The target was ribonuclease VapC42 from Mycobacterium tuberculosis.

Target sequence: MIVDTSAIVAIVSGESGAQVLKEALERSPNSRMSAPNYVELCAIMQRRDRPEISRLVDRLLDDYGIQVEAVDADQARVAAQAYRDYGRGSGHPARLNLGDTYSYALAQVTGEPLLFRGDDFTHTDIRPACT

Starting binder: SYRAIFAQLDSPEERRQVLAQFPDAADLLQYLLQLEEAAGDPDDDSPEAREAREEMEFVDELMVELDEVMRERRARAAA

Predicted starting complex, target first:
């Protein structure tokens, strides 16, 4: 299962439906997150003078068995095309940001479903991991 | 609060045992984010904001202690 940053943010924020996301992660011991999405997650969670939060983020990923996956050239080409087709300024209702394109690309090249929160990916051809 | 729970512990061994059974990282992150919201702006002087900041500081110190315990265990296992 491929994990977008939005799924982890929803879990740690206690959003409605976060329990469904937690259960999906618990059932998938070999989940992956694209390296740019890991950086995005760290940036969202970063707090000045609070390195313990960053350590907890890493511990959370380890607890769920989420591996950070490098971006290769094939993924980069898929991400670039996804931004063109679904990105902000494309006119498409998905309105993917740059970070979304890496989650999209990893899911597409692996053929695995994507775990996410929000509406953006629902307007794409991505297979959702849960509904 | 974690401050109250840990105030009842008298030894480093008891603290390490409780830390070894600490809640998962997702629950701790959610708790810290709730405390951050309660703390509000840095100049918020309400009792709730002050208490939230004290609890955040305490949890941060616990996490440093947990990291130290885990490093010591890894070093011993690698020898």

All structures and binding outcomes described here were computed, and none was measured.

The first candidate carried L28G, at a leucine in the binder's third helix that rested against the target's L56. Predicted affinity fell sharply from that of the starting design, the initial reference, and no reliable bound pose emerged. Glycine probably both removed a nonpolar contact and loosened the helix.

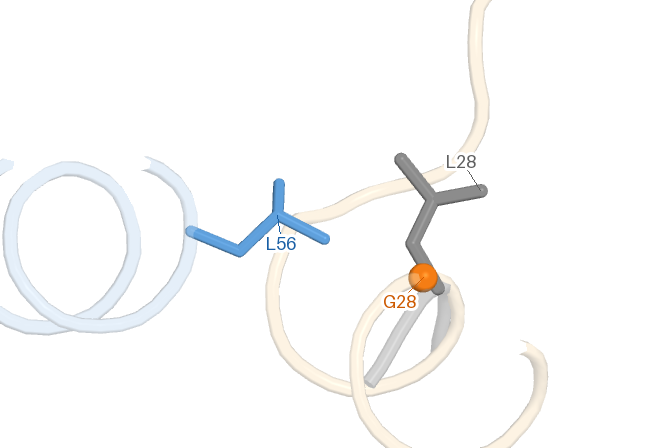
L28G beside the target's L56, with the old side chain in gray, the new one in orange and target residues in blue. Dashes in these pictures mark polar contacts in a single prediction; the text goes by what most predictions agree on, which may be fewer bonds.

A25F+M56F changed an alanine touching the target's R59 and L60, and a fourth-helix methionine lying against the target's R50. The pair underperformed in silico. F25 added contacts with the target's L56 and D63, and F56 with its E52 and I53, but the binder's D60 lost its salt bridge to R50. Neither edit could yet be assigned the loss.

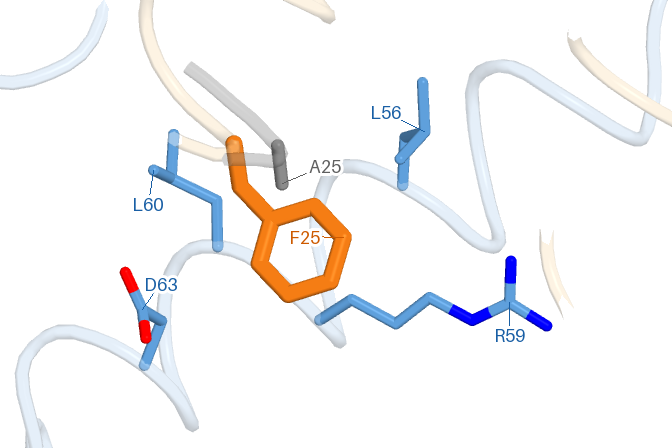
A25F with the target's L56, R59, L60 and D63.

L29D altered a third-helix leucine nestled among the target's V12, I53, L56, V57 and L60. It was predicted to bind far more weakly, and its placement was uncertain. Burying a carboxylate among these nonpolar side chains would likely cost hydration with little in return.

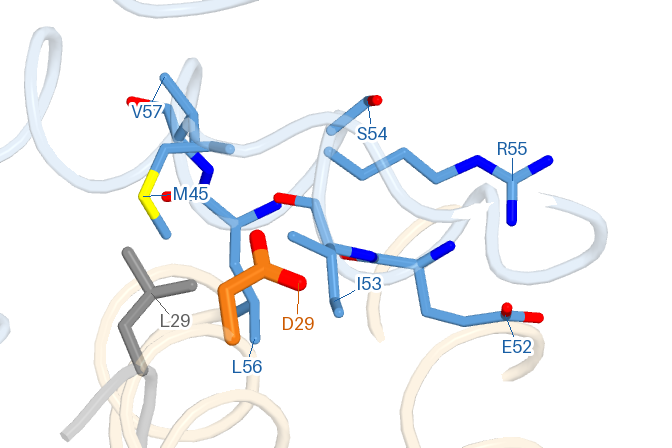
L29D, overlaid on the reference pose, with target residues including M45, I53, L56 and V57.

M56F was then tried alone, replacing the methionine against the target's R50. The result was a predicted loss, with no dependable pose. A rigid ring may fit here less well than a flexible chain, which could have contributed to the earlier pair's result.

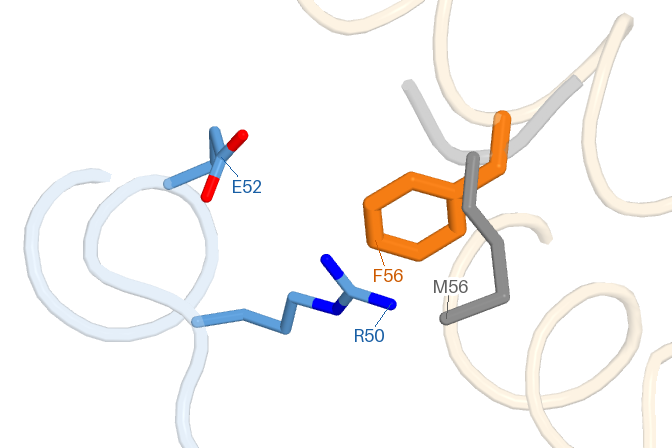
M56F near the target's R50 and E52.

L28V returned to the leucine beside the target's L56. This candidate underperformed badly in silico and could not be placed with confidence. Valine and glycine are both shorter than leucine and poorer helix formers, so reach or helix stability could account for both results.

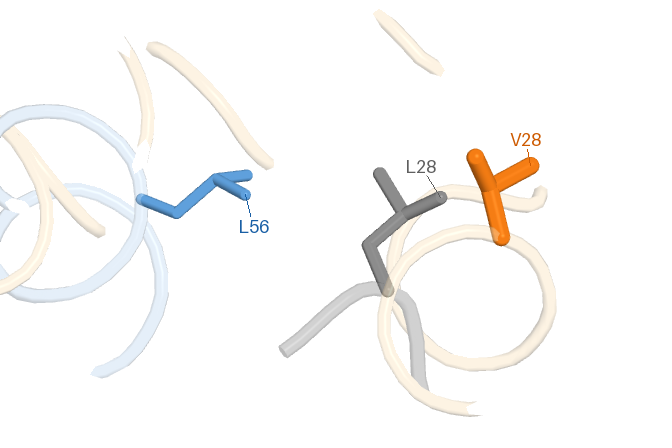
L28V, overlaid on the reference pose, beside the target's L56.

Q30I+M56K replaced a third-helix glutamine touching the target's V12 and the methionine next to its R50. Predicted affinity dropped steeply, leaving no trustworthy pose. Lysine may have been repelled by R50, and branched isoleucine may have strained the helix, but the effects were not separated.

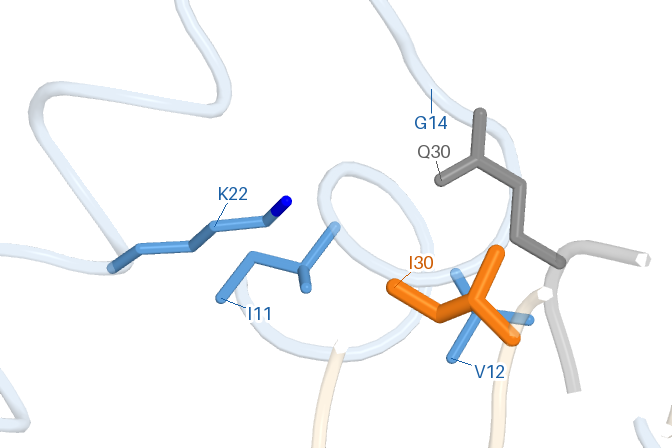
Q30I with the target's I11, V12, G14 and K22.

In the fourth helix, L66A+D67E changed a leucine grazing the target's R59 and an aspartate paired with its R55. The candidate was predicted to bind more weakly. Neither new residue kept a steady target contact, and the binder's L33 lost touch with the target's M45. Keeping the negative charge did not preserve the salt bridge, though either edit could have been responsible.

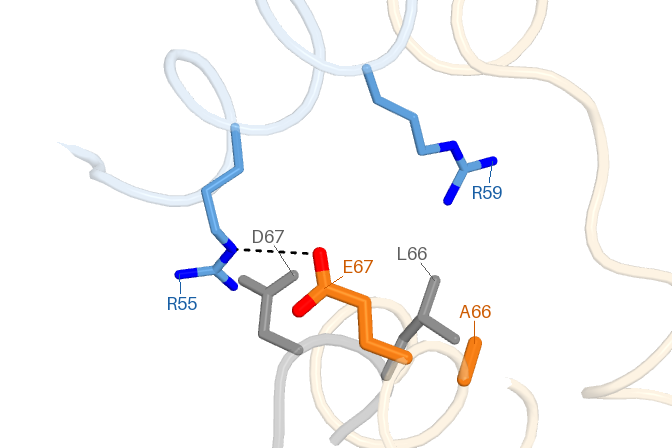
L66A+D67E near the target's R55 and R59.

A25F was next tested by itself, at the third-helix alanine facing the target's R59 and L60. It brought a large predicted gain and became the reference. The ring lay across the target's L56, R59, L60 and D63, probably covering surface that alanine could not reach. The binder's D24 gained a salt bridge to the target's K22, although the binder's A26, L28 and L29 gave up some packing. This pointed to M56F as the liability in the earlier pair.

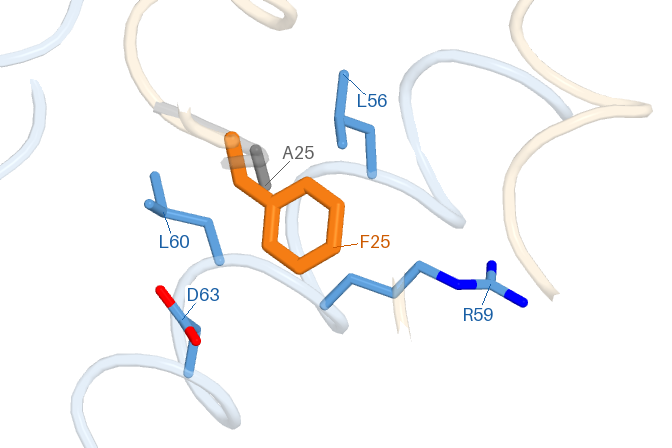
A25F against the target's L56, R59, L60 and D63.

L29G+D67E changed the leucine that now touched the target's V12, L56 and V57, and the aspartate now paired with its R59. The combination was predicted to be severely damaging, and no convincing pose was found. Stripping the side chain from the nonpolar patch seemed the likelier cause, given L29D, but D67E had also appeared in a weaker candidate.

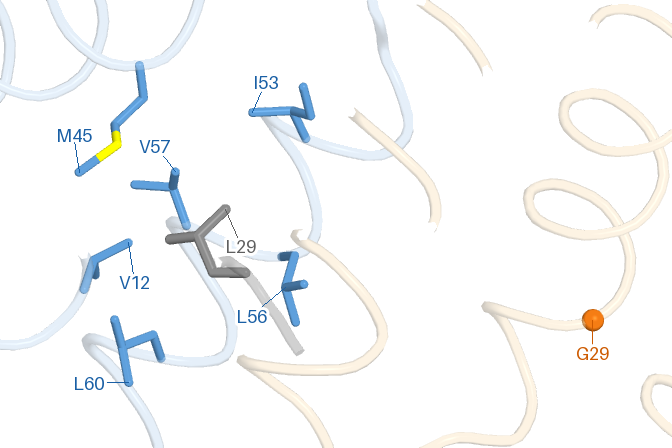
L29G, overlaid on the reference pose, among the target's V12, M45, I53, L56, V57 and L60.

E36D+E57Y shortened a third-helix glutamate that touched the target's R48, R50 and I53 and was salt-bridged to R48. It also replaced a fourth-helix glutamate that only brushed the target's E52. The candidate outperformed the reference in silico and took its place, carrying both edits forward with A25F. D36 formed salt bridges to the target's R48 and R50 and a backbone hydrogen bond to R48, while Y57 settled against its E52. The shorter acid may have suited the arginine-rich loop, and tyrosine may have eased repulsion from E52, but neither was tested alone.

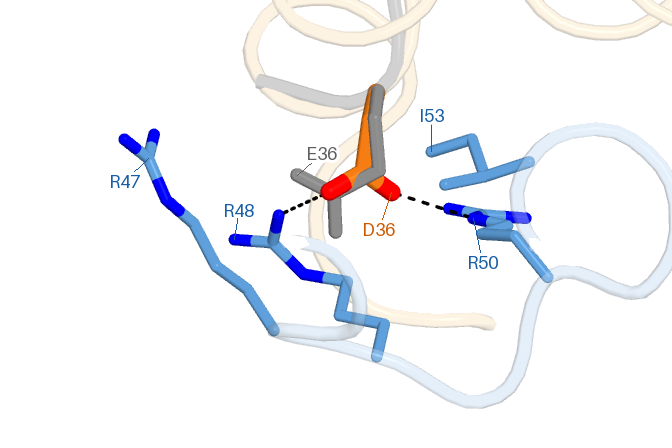
E36D with the target's R47, R48, R50 and I53.

M63D put an acid in place of a fourth-helix methionine lying on the target's L56 and R59. A large predicted loss followed. The new aspartate formed salt bridges with the target's R55 and R59 but left L56, and the binder's D36 traded its bridge to the target's R48 for one to R47. Exposed ion pairs apparently could not replace the nonpolar packing.

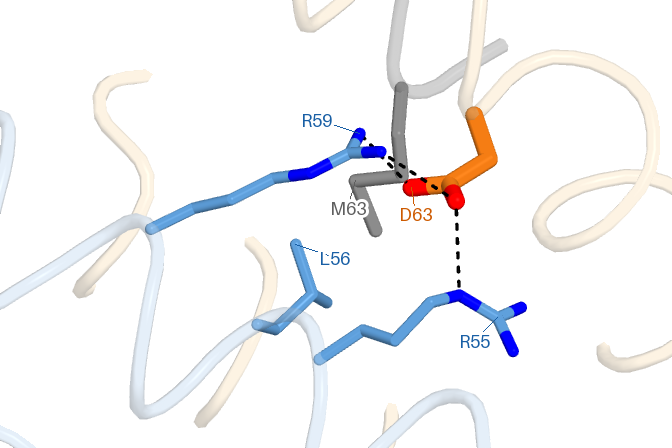
M63D with the target's R55, L56 and R59.

L29N+L33V altered two third-helix leucines, the first touching the target's V12, M45, L56 and V57, the second its M45 and I53. Predicted affinity fell heavily, and the bound arrangement was unresolved. A polar amide and a shorter side chain probably both matched this hydrophobic surface poorly, though their shares were unknown.

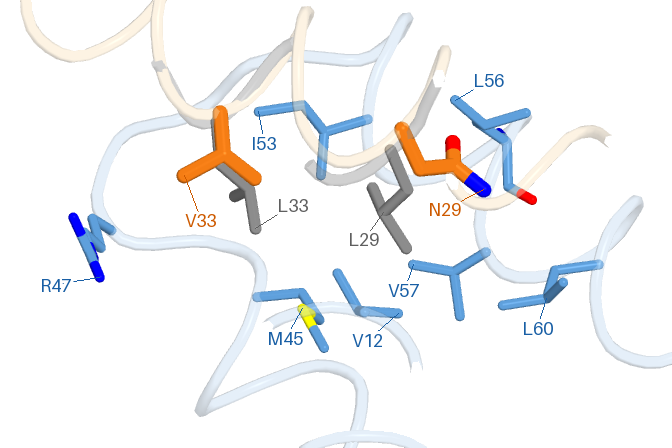
L29N+L33V, overlaid on the reference pose, with target residues including V12, M45, I53 and L56.

L32A trimmed a third-helix leucine that sat against the target's E52, I53 and L56. The edit was predicted to be highly damaging. Alanine only skimmed I53 and L56, while the binder's F25 lost the target's L56 and the binder's D36 lost its salt bridge to the target's R48. Leucine's bulk seemed to help seat the whole helix.

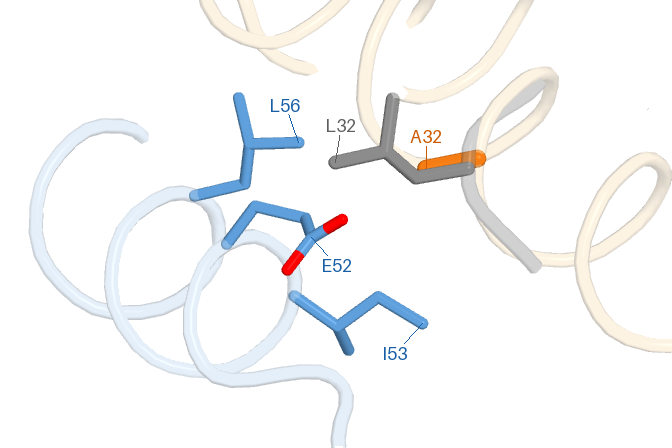
L32A facing the target's E52, I53 and L56.

F25H+M63L exchanged the ring spanning the target's L56, R59, L60 and D63, along with the methionine on its L56 and R59. This candidate was predicted to bind much more weakly. H25 hydrogen-bonded to the target's D63 but no longer reached its L60, and the binder's L63 kept only the target's L56. The binder's D24 also came close to the like-charged D63 of the target. Lost packing may have outweighed the new hydrogen bonds, with neither edit isolated.

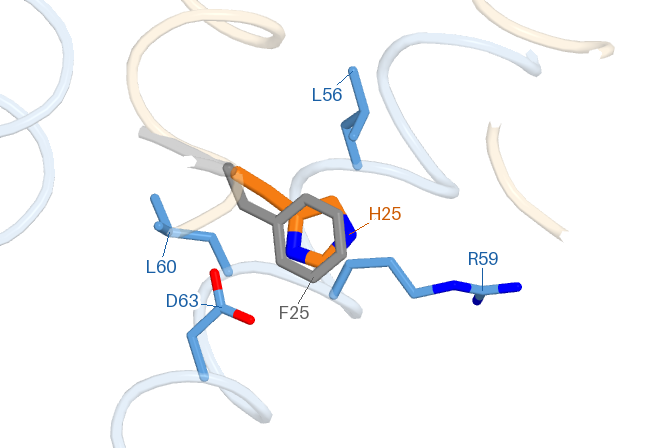
F25H with the target's L56, R59, L60 and D63.

Q30L replaced the glutamine that touched the target's V12 and hydrogen-bonded to the backbone of its S13. It was predicted to be tolerated, with essentially no change, and the reference was retained. Leucine lost the hydrogen bond and made only faint contact with V12, suggesting that these interactions contributed little.

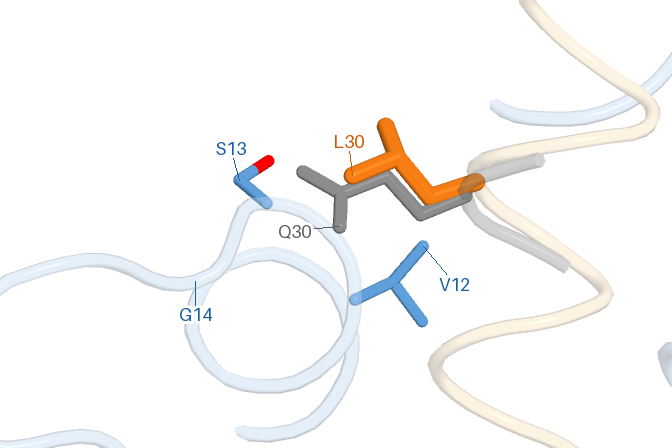
Q30L near the target's V12, S13 and G14.

D36E+D60G lengthened the aspartate bridging the target's R48 and R50, and removed a fourth-helix aspartate that touched its E52 and paired with its R55. The candidate fell far short of the reference in silico. E36 engaged the target's R47 instead, and G60 had no bridge to R55. Glycine may also have destabilized the helix, so the loss could not be read as proof that position 36 needed aspartate.

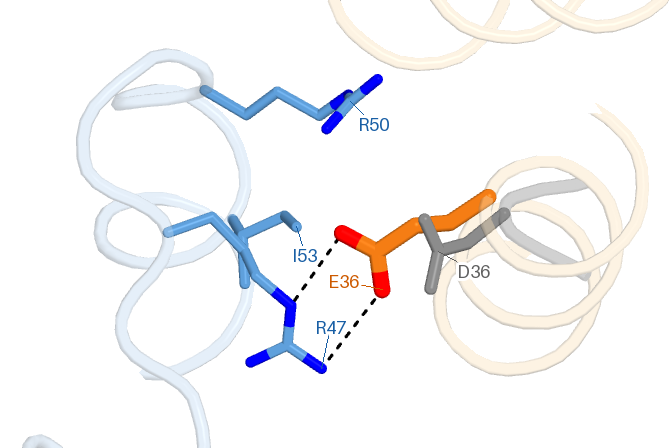
D36E, with the earlier binder overlaid on the new pose, near the target's R47, R50 and I53.

D24N+L32I neutralized a loop aspartate paired with the target's K22 and reshaped the leucine on its E52, I53 and L56. The outcome was a large predicted loss, without a credible pose. The missing charge, isoleucine's branching close to the backbone, or both could have been responsible.

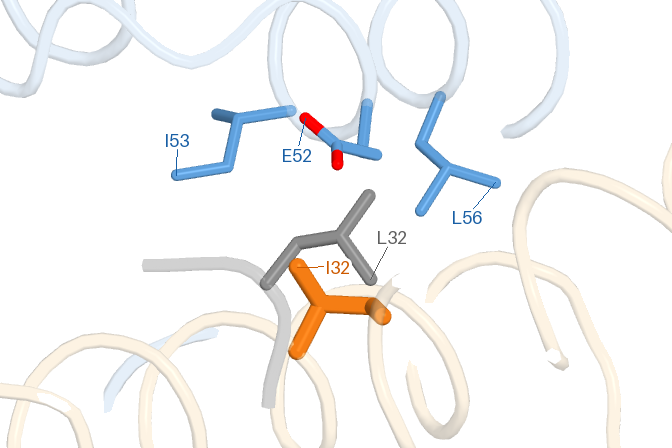
L32I with the target's E52, I53 and L56.

The best design was A25F+E36D+E57Y, which had a confidently modelled interface and was predicted to bind far more tightly than the starting design.

Final binder: SYRAIFAQLDSPEERRQVLAQFPDFADLLQYLLQLDEAAGDPDDDSPEAREAREEMYFVDELMVELDEVMRERRARAAA

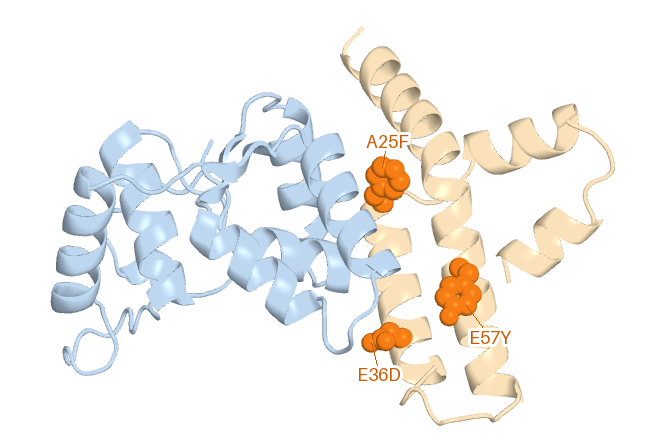
The final complex, with the target in pale blue, the binder in pale orange and side chains that differ from the start as orange spheres.

The predictions favored a binder whose third helix covered the target's nonpolar surface at V12, M45, I53, L56, V57 and L60 with large hydrophobic side chains. On the binder, that meant phenylalanine at 25, the only edit to give a predicted gain alone, and leucine at 29 and 32. Leucine at 28 was also preferred despite losing its direct contact, perhaps because it supported the fold, while L33 was changed only in a pair. The fourth helix did best with methionine at 56 and 63.

Around that core, the favored design set acids against the target's basic residues: D24 and D27 to K22, D36 to R48 and R50, E37 to R47, D60 to R55 and D67 to R59. It also placed the binder's Y57 against the target's E52. The evidence for these individual choices was softer, since they were edited only in pairs or not at all. Binder position 30 accepted either glutamine or leucine.

The predictions argued against shrinking the core leucines, placing an acid at binder position 29 or 63, or putting phenylalanine at 56. Every candidate that introduced glycine into a helix also fared poorly, and those that exchanged nonpolar packing for new salt bridges or hydrogen bonds were predicted to bind more weakly.